The target is a CRAL/TRIO N-terminal domain-containing protein from Pentapetalae, a group of flowering plants.

Target sequence: MGSNEKDGGRVEAIEDQQSLESNEIEKSKVGIMRALVEREDPSSKEVDDFMIRRFLRARDHDIEKASTLFLKYLSWKKSFMPNGSISESEIPRELAQNKLFMQGVDKKGRPIVVTYGGRHKHIKLEEFKRFVVYTLEKICARMPAGHESFIHCRSRRMGICQ

Its site is largely helical, with hydrophobic surface lying alongside charged side chains. The binder is a 71-residue minibinder that meets it mainly through helices 3 and 4.

Starting binder sequence: MSLKELKENARNAIRNGDKEGYQEAARKIREKYKNSNYELLYRVALSFIYQFMQRGMMEEAVELLEFYIIQ

Here is the predicted structure of the unmutated complex.
């Protein structure tokens, strides 16, 4: 199958086939891991494949290690946010600092996060911890499926950071 | 040791699950900049926390905030 590139059609097709095969292998492992995790913790039934895939990648696609890691994460999450999420009413003073904004996505689909670090003021550790988790879950929810790249963090005075 | 080197040490330690390693790197960064550049400390903290999140290490991320970043 050809491509839009002049000489890259055959190369692009080969890379696409390899990516498809790698994708299919990962899909199989996602299914196996999902079954293991759901058996151990039925509350995980609503977890999407992106989350499963993220944990698999974090442990080099070792299903058992990834499953252990994911179950540990679920246990921590239940303790840290018993209502399943962090509400804005739990973090009002952190939100009022206006120090972090999500500004769409870049050309590769990565969320752009703009921070104004000079606005940061320490108030309460427990609220700050929840603000950080709240922010990261919002960022994670906006990431395209299968994207592993860094978020693009931009300071007011700096460009995209790693 | 430069900020670049400290950030690289932290990244490797997080990847490897080396708790003593990433705690030491975070401590050194905090001590170097705590009186001069809070914007840098905030940005570095977010970067470390994001790396923990990508690896499913949220409890470790929250622990690092308690231990090294908030004073």
């Amino acid at each position: 199958m050809g491509s839009n590139e002049k000489d890259g059609g055959r190369v692009e097709a080969i890379e696409d086939q390899q990516s498809l095969e790698s994708n299919e292998i990962e899909k199989s492992k996602v299914g196996i891991m999902r079954a293991l995790v759901e058996r151990e913790d039925p509350s995980s039934k609503e977890v999407d494949d992106f989350m499963i895939r993220r944990f698999l990648r974090a442990r080099d696609h070792d299903i058992e290690k990834a499953s252990t890691l994911f179950l540990k994460y679920l246990s921590w999450k239940k303790s840290f946010m018993p209502n399943g999420s962090i509400s804005e009413s739990e973090i009002p003073r952190e939100l009022a600092q206006n120090k972090l904004f999500m500004q769409g996505v870049d050309k590769k689909g990565r969320p752009i996060v703009v921070t104004y670090g000079g606005r940061h003021k320490h108030i309460k550790l427990e609220e700050f911890k929840r603000f950080v988790v709240y922010t990261l879950e919002k960022i994670c929810a906006r990431m395209p499926a299968g994207h592993e790249s860094f978020i693009h963090c931009r300071s007011r005075r700096m460009g995209i950071c790693q | 040791m430069s900020l670049k080197e400290l950030k690289e040490n932290a990244r490797n330690a997080i990847r490897n699950g080396d708790k003593e390693g990433y705690q030491e790197a975070a401590r050194k960064i905090r001590e170097k900049y705590k009186n001069s550049n809070y914007e840098l400390l905030y940005r570095v903290a977010l970067s470390f926390i994001y790396q923990f999140m990508q690896r499913g290490m949220m409890e470790e991320a929250v622990e690092l905030l308690e231990f090294y970043i908030i004073q």

The structures and binding effects described here, however plausible, are computed rather than measured. Each step makes one change to the parent sequence, meaning the best design so far.

## Step 1: position 55

Q: Does R to Q at position 55 raise, lower or preserve predicted binding?

A: It preserves it, and the parent sequence stays. In this design, either side chain on helix 3 only grazes target A58, R59 and L69. Binder Y50 loses a hydrogen bond to the backbone of target S149 at no evident cost.

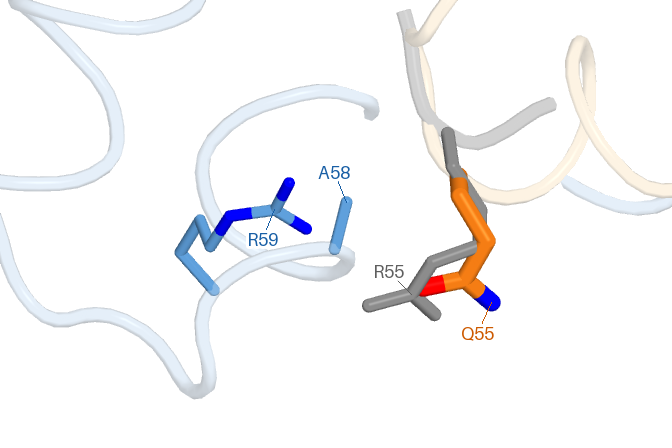
R to Q at position 55 near target A58 and R59, with the old side chain gray, the new one orange and target residues blue. Only one of the repeated predictions is pictured each time, with dashes for its possible hydrogen bonds; the discussion ignores those that don't recur across predictions.

## Step 2: position 70

Q: With I to H at position 70, does modelled binding match, exceed or fall short of the parent sequence's?

A: It matches it, so I70 stays. This loop isoleucine rests against target H122, L125 and F128, while histidine reaches only L125. The other two contacts seem dispensable here.

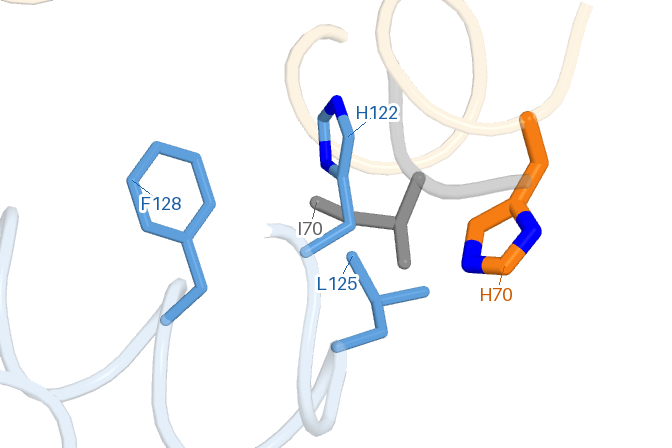
I to H at position 70, with target H122, L125 and F128.

## Step 3: position 59

Q: Does E to S at position 59 damage the interface?

A: Yes, binding is predicted to suffer greatly. E59, on helix 4, lies against target W76, whereas the serine variant cannot be placed reliably on the target. Serine may be too short to cover that aromatic ring.

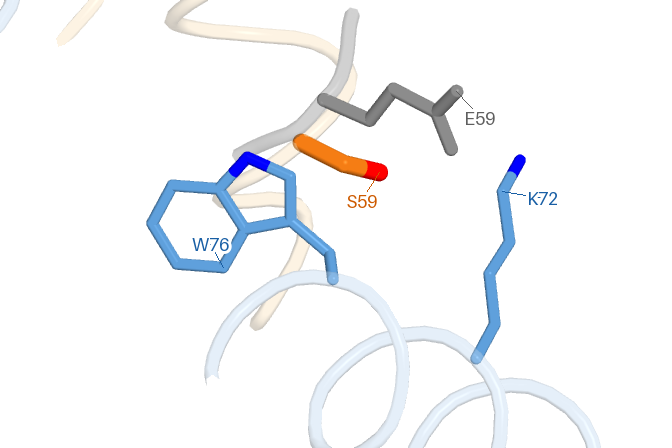
E to S at position 59, with target K72 and W76.

## Step 4: position 66

Q: Does E to Y at position 66 raise, lower or preserve predicted binding?

A: It lowers it sharply. E66, on helix 4, touches target L125 and forms a salt bridge with target K129. Tyrosine yields no dependable binding arrangement, perhaps because it replaces that charge with a bulky ring.

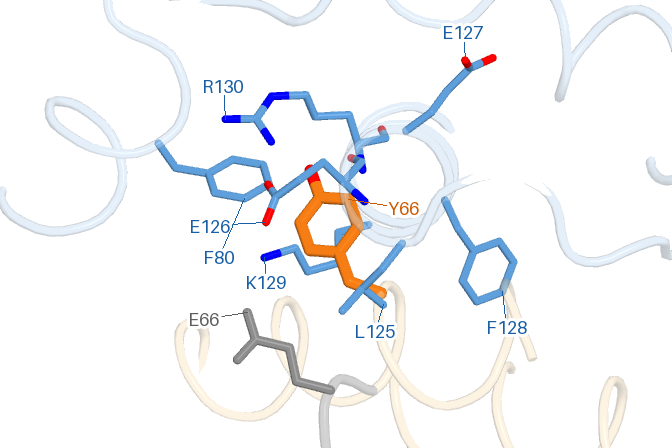
E to Y at position 66, laid onto the parent sequence's pose, near target L125, E126 and K129.

## Step 5: position 50

Q: Does Y to H at position 50 leave binding above, below or level with the parent sequence's?

A: About level, by prediction, so Y50 stays. On helix 3, histidine keeps tyrosine's contacts with target F150 and I151 but loses L136 and the S149 backbone hydrogen bond. Binder I70 also leaves target L125. A smaller ring appears sufficient.

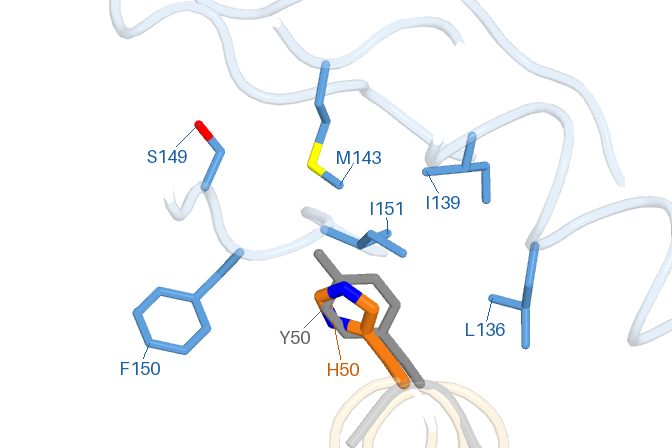
Y to H at position 50, with target L136, S149, F150 and I151.

## Step 6: position 53

Q: Does M to D at position 53 harm the interface?

A: No, binding is expected to benefit, and D53 joins the parent sequence. This helix 3 position trades hydrophobic contact with target L136 and C140 for a salt bridge and a backbone hydrogen bond with target R54. The charge pairing plausibly outweighs the lost packing.

Elsewhere, binder R55 gains a backbone hydrogen bond to target R59, and binder I69 settles against target H122 and L125. Binder Y50 loses target S149 and F150, and binder I70 loses target L125.

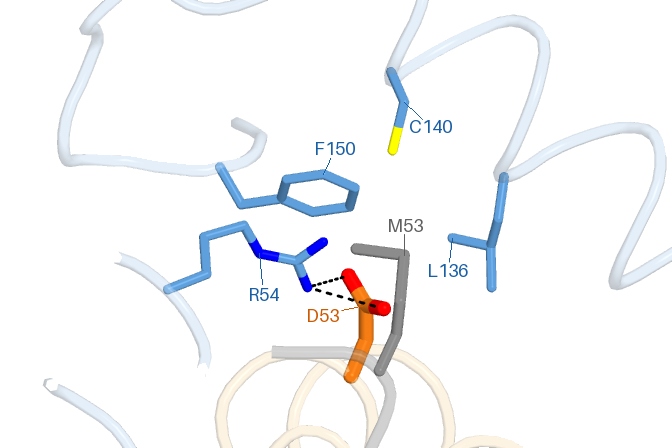
M to D at position 53, with target R54, L136 and C140.

## Step 7: position 37

Q: Does N to D at position 37 raise, lower or preserve computed binding?

A: It lowers it. Neither loop residue contacts the target steadily, but binder Y42 loses its packing against target K99 and G117, suggesting an indirect effect.

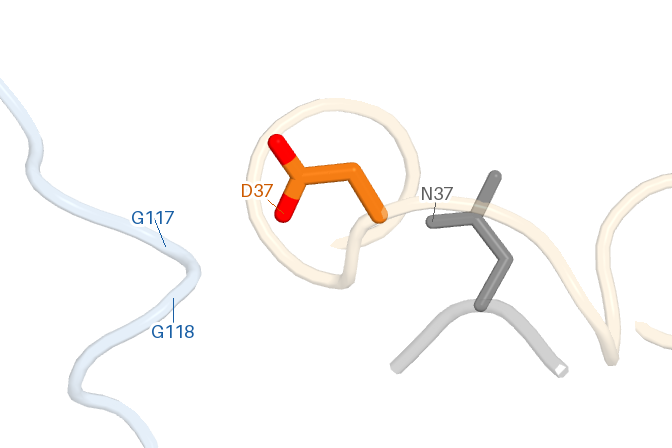
N to D at position 37, with target G117 and G118.

## Step 8: position 59

Q: With E to K at position 59, does predicted binding match, exceed or fall short of the parent sequence's?

A: It falls short. Both side chains lie against target W76. Binder Y50 swaps a hydrogen bond to the target backbone at I151 for one at S149 and gains target L136, while binder I69 leaves target L125. These mixed shifts do not clearly explain the drop.

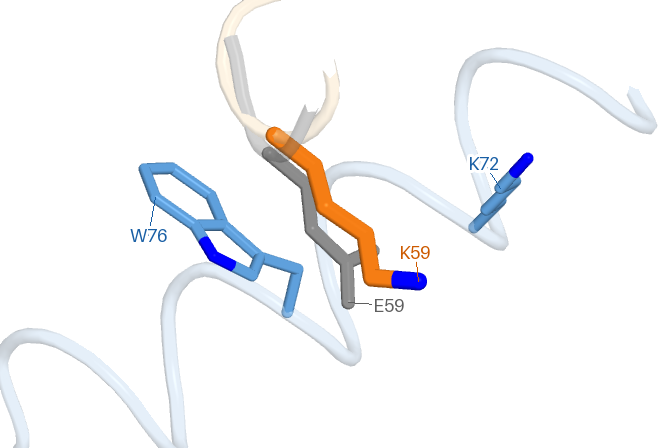
E to K at position 59, with target K72 and W76.

## Step 9: position 43

Q: Does R to A at position 43 damage the interface?

A: Yes, modelled binding suffers. R43, on helix 3, only brushes target T115, S155 and R157. Alanine makes no steady contact and the binder sits differently, so arginine may help set its orientation.

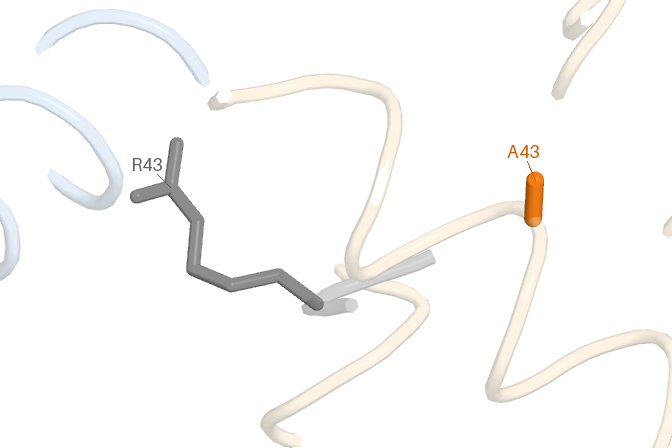
R to A at position 43, with the old binder laid onto the new pose and no target residue close enough to draw.

## Step 10: position 42

Q: Does Y to N at position 42 raise, lower or preserve predicted binding?

A: It lowers it. From helix 3, tyrosine nestles among target K99, T115, G117, H120 and F128. Asparagine keeps only H120, probably because it is too small to fill that space.

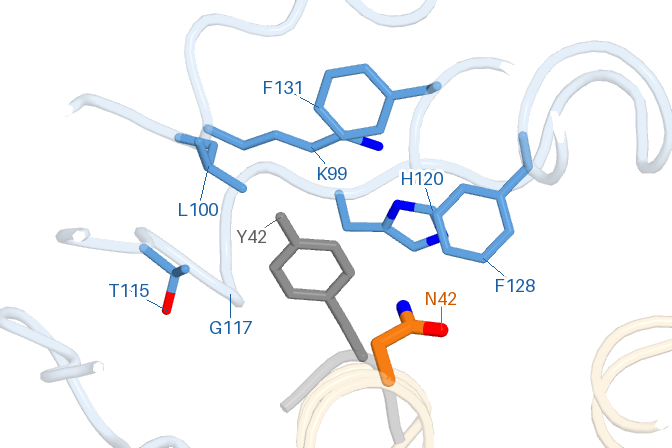
Y to N at position 42, with target K99, T115, G117, H120 and F128.

## Step 11: position 54

Q: Does Q to M at position 54 leave binding above, below or level with the parent sequence's?

A: Far below, by prediction. Q54, on helix 3, has only glancing contact with target A58 and F150, yet the methionine variant finds no reliable placement. The contacts do not explain so large a loss.

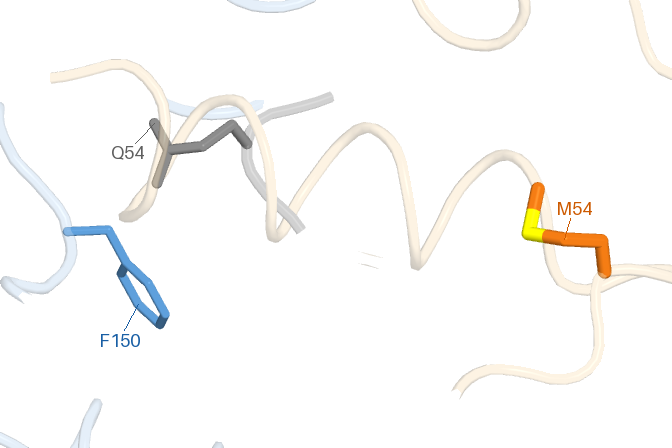
Q to M at position 54, laid onto the parent sequence's pose, near target F150.

## Step 12: position 56

Q: Does G to D at position 56 hurt the interface?

A: Yes, predicted binding suffers badly. G56, in the loop between helices 3 and 4, skims target F55, A58 and L69. With aspartate, no convincing complex forms in the model. The turn may need glycine's flexibility or lack room for a charged side chain.

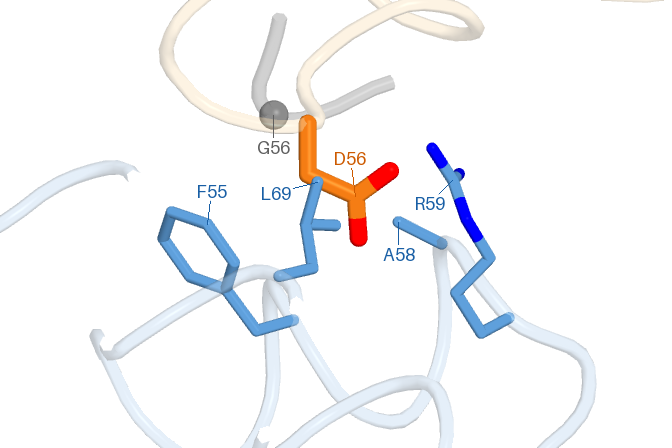
G to D at position 56, laid onto the parent sequence's pose, near target F55, A58 and L69.

## Step 13: position 55

Q: Does R to K at position 55 raise, lower or preserve computed binding?

A: It lowers it greatly. R55 hydrogen-bonds to the backbone of target A58 and makes a backbone hydrogen bond with target R59, despite their like charges. Lysine barely reaches either, the binder shifts, and its Y42 loses target K99, G117 and H120. Glutamine is tolerated in step 1, so arginine seems to matter once D53 and these bonds are present.

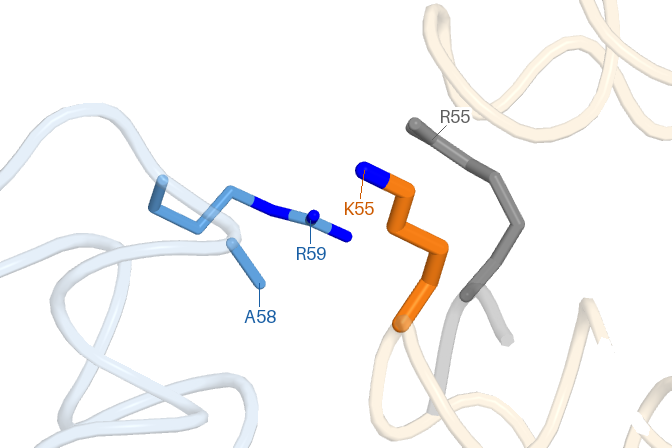
R to K at position 55, with target A58 and R59.

## Step 14: position 66

Q: With E to D at position 66, does modelled binding match, exceed or fall short of the parent sequence's?

A: It exceeds it, and D66 is carried forward. Aspartate gives up target L125 but keeps the salt bridge with target K129, and binder Y42 gains a hydrogen bond to target T115. Together with step 4, this suggests that charge matters more here than bulk.

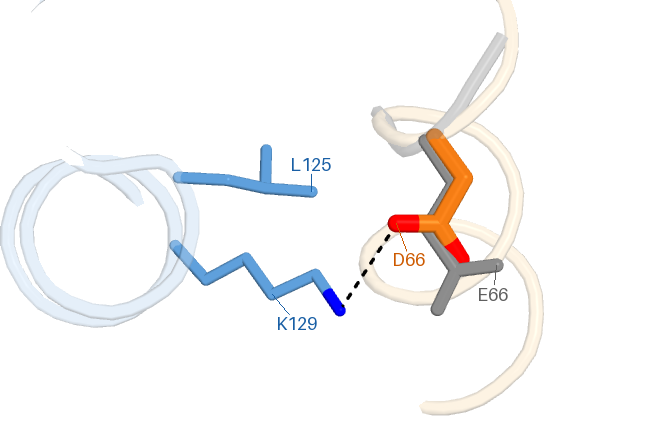
E to D at position 66, with target L125 and K129.

## Step 15: position 55

Q: Does R to A at position 55 damage the interface?

A: Yes, binding is expected to suffer severely. Arginine has its backbone hydrogen bond to target R59, whereas the alanine variant cannot be placed with confidence. In designs carrying D53, arginine's side chain may help position that backbone.

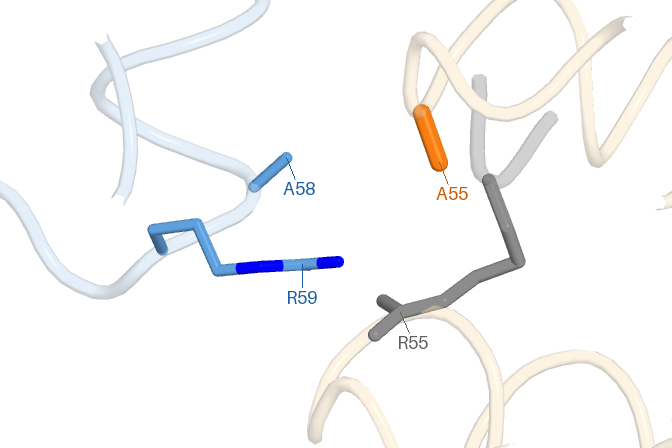
R to A at position 55, with target A58 and R59.

## Step 16: position 39

Q: Does E to A at position 39 raise, lower or preserve predicted binding?

A: It lowers it. E39, on helix 3, lies across target G117 and G118, while alanine reaches only G117. Glycines leave their backbone accessible, which may suit a long, polar partner.

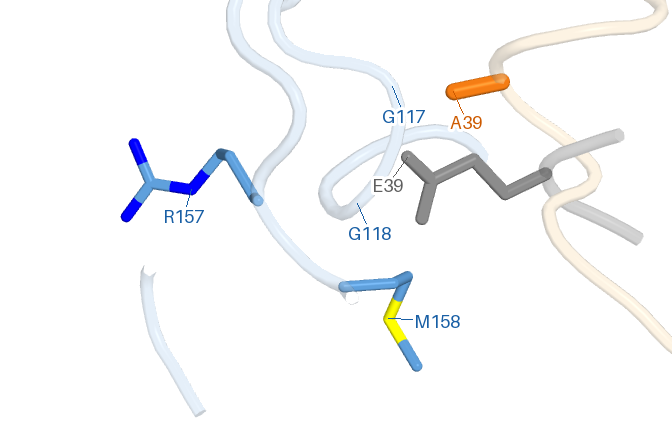
E to A at position 39, with target G117, G118 and R157.

## Step 17: position 39

Q: Does E to F at position 39 leave binding above, below or level with the parent sequence's?

A: Far below, in the model. Phenylalanine loses target G118 and scarcely meets G117, and binder Y42 loses its hydrogen bond to target T115. A large nonpolar ring seems a poor fit for this backbone surface.

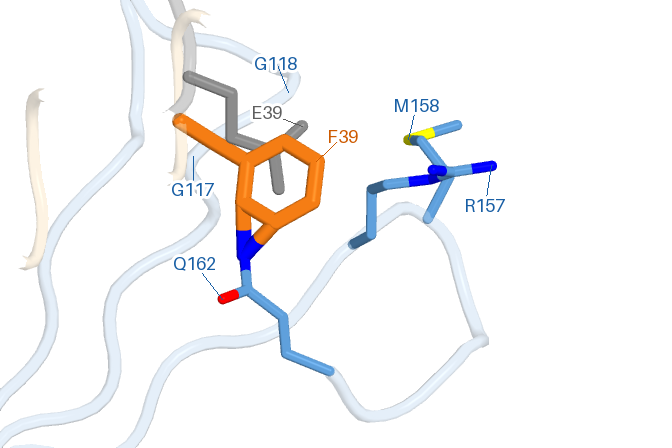
E to F at position 39, with target G117, G118 and R157.

## Step 18: position 39

Q: Does E to V at position 39 harm the interface?

A: Yes, predicted binding falls steeply. Valine keeps target G117 but not G118, the binder shifts, and its Y42 again loses the bond to target T115. All three replacements point to a need for glutamate's reach, its charge or both.

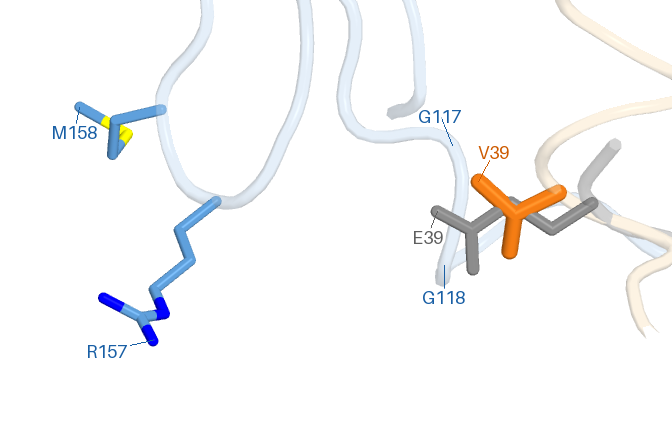
E to V at position 39, with target G117, G118 and R157.

## Step 19: position 59

Q: Does E to K at position 59 raise, lower or preserve the predicted binding of the current parent sequence?

A: It raises it, and K59 is kept. Glutamate's salt bridge with target K72 gives way to packing against that residue, while contact with target W76 persists. The same change loses in step 8, where the parent sequence differs only in having E66. Its effect therefore appears to depend on position 66, though the contacts do not show why.

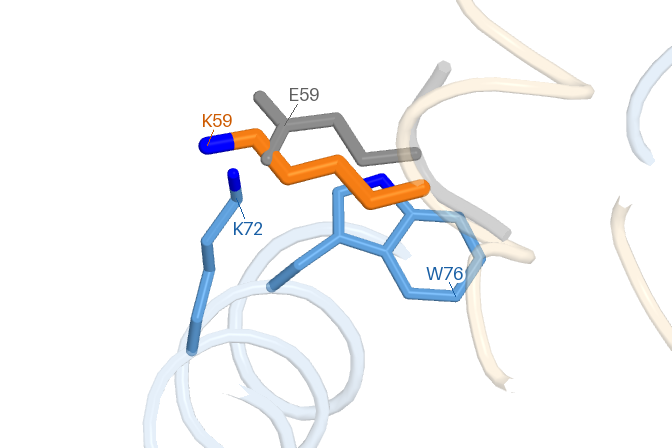
E to K at position 59, with target K72 and W76.

## What this target wants

The best design carries M to D at position 53, E to K at position 59 and E to D at position 66. Its predicted binding is far better than the starting design's, and its interface is modelled with confidence.

Final binder sequence: MSLKELKENARNAIRNGDKEGYQEAARKIREKYKNSNYELLYRVALSFIYQFDQRGMMKEAVELLDFYIIQ

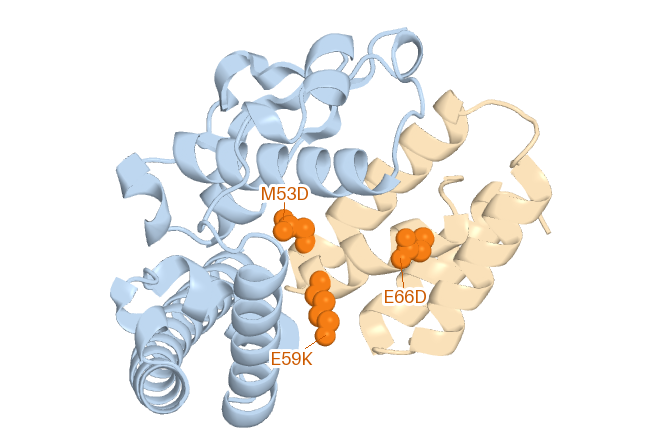
The final complex, with the target pale blue, the binder pale orange and the side chains that differ from the start as orange spheres.

The predictions favor short acidic side chains at binder positions 53 and 66, paired with target R54 and K129. They also favor glutamate at 39 against target G117 and G118, tyrosine at 42 among target T115, H120 and F128, and, alongside D53, arginine at 55. Position 59 appears to need a long side chain against target W76, with lysine preferred only in the presence of D66.

Binder I49, M58, V62 and L65 supply hydrophobic packing across target W76, F80, F128, V132 and L136, although no step tests them.

The predictions disfavor nonpolar replacements at binder position 39, shrinking Y42, serine at 59 and tyrosine at 66. They also favor keeping binder N37, R43, Q54 and G56, which make little or no contact with the target yet cost predicted binding in the one change tried at each.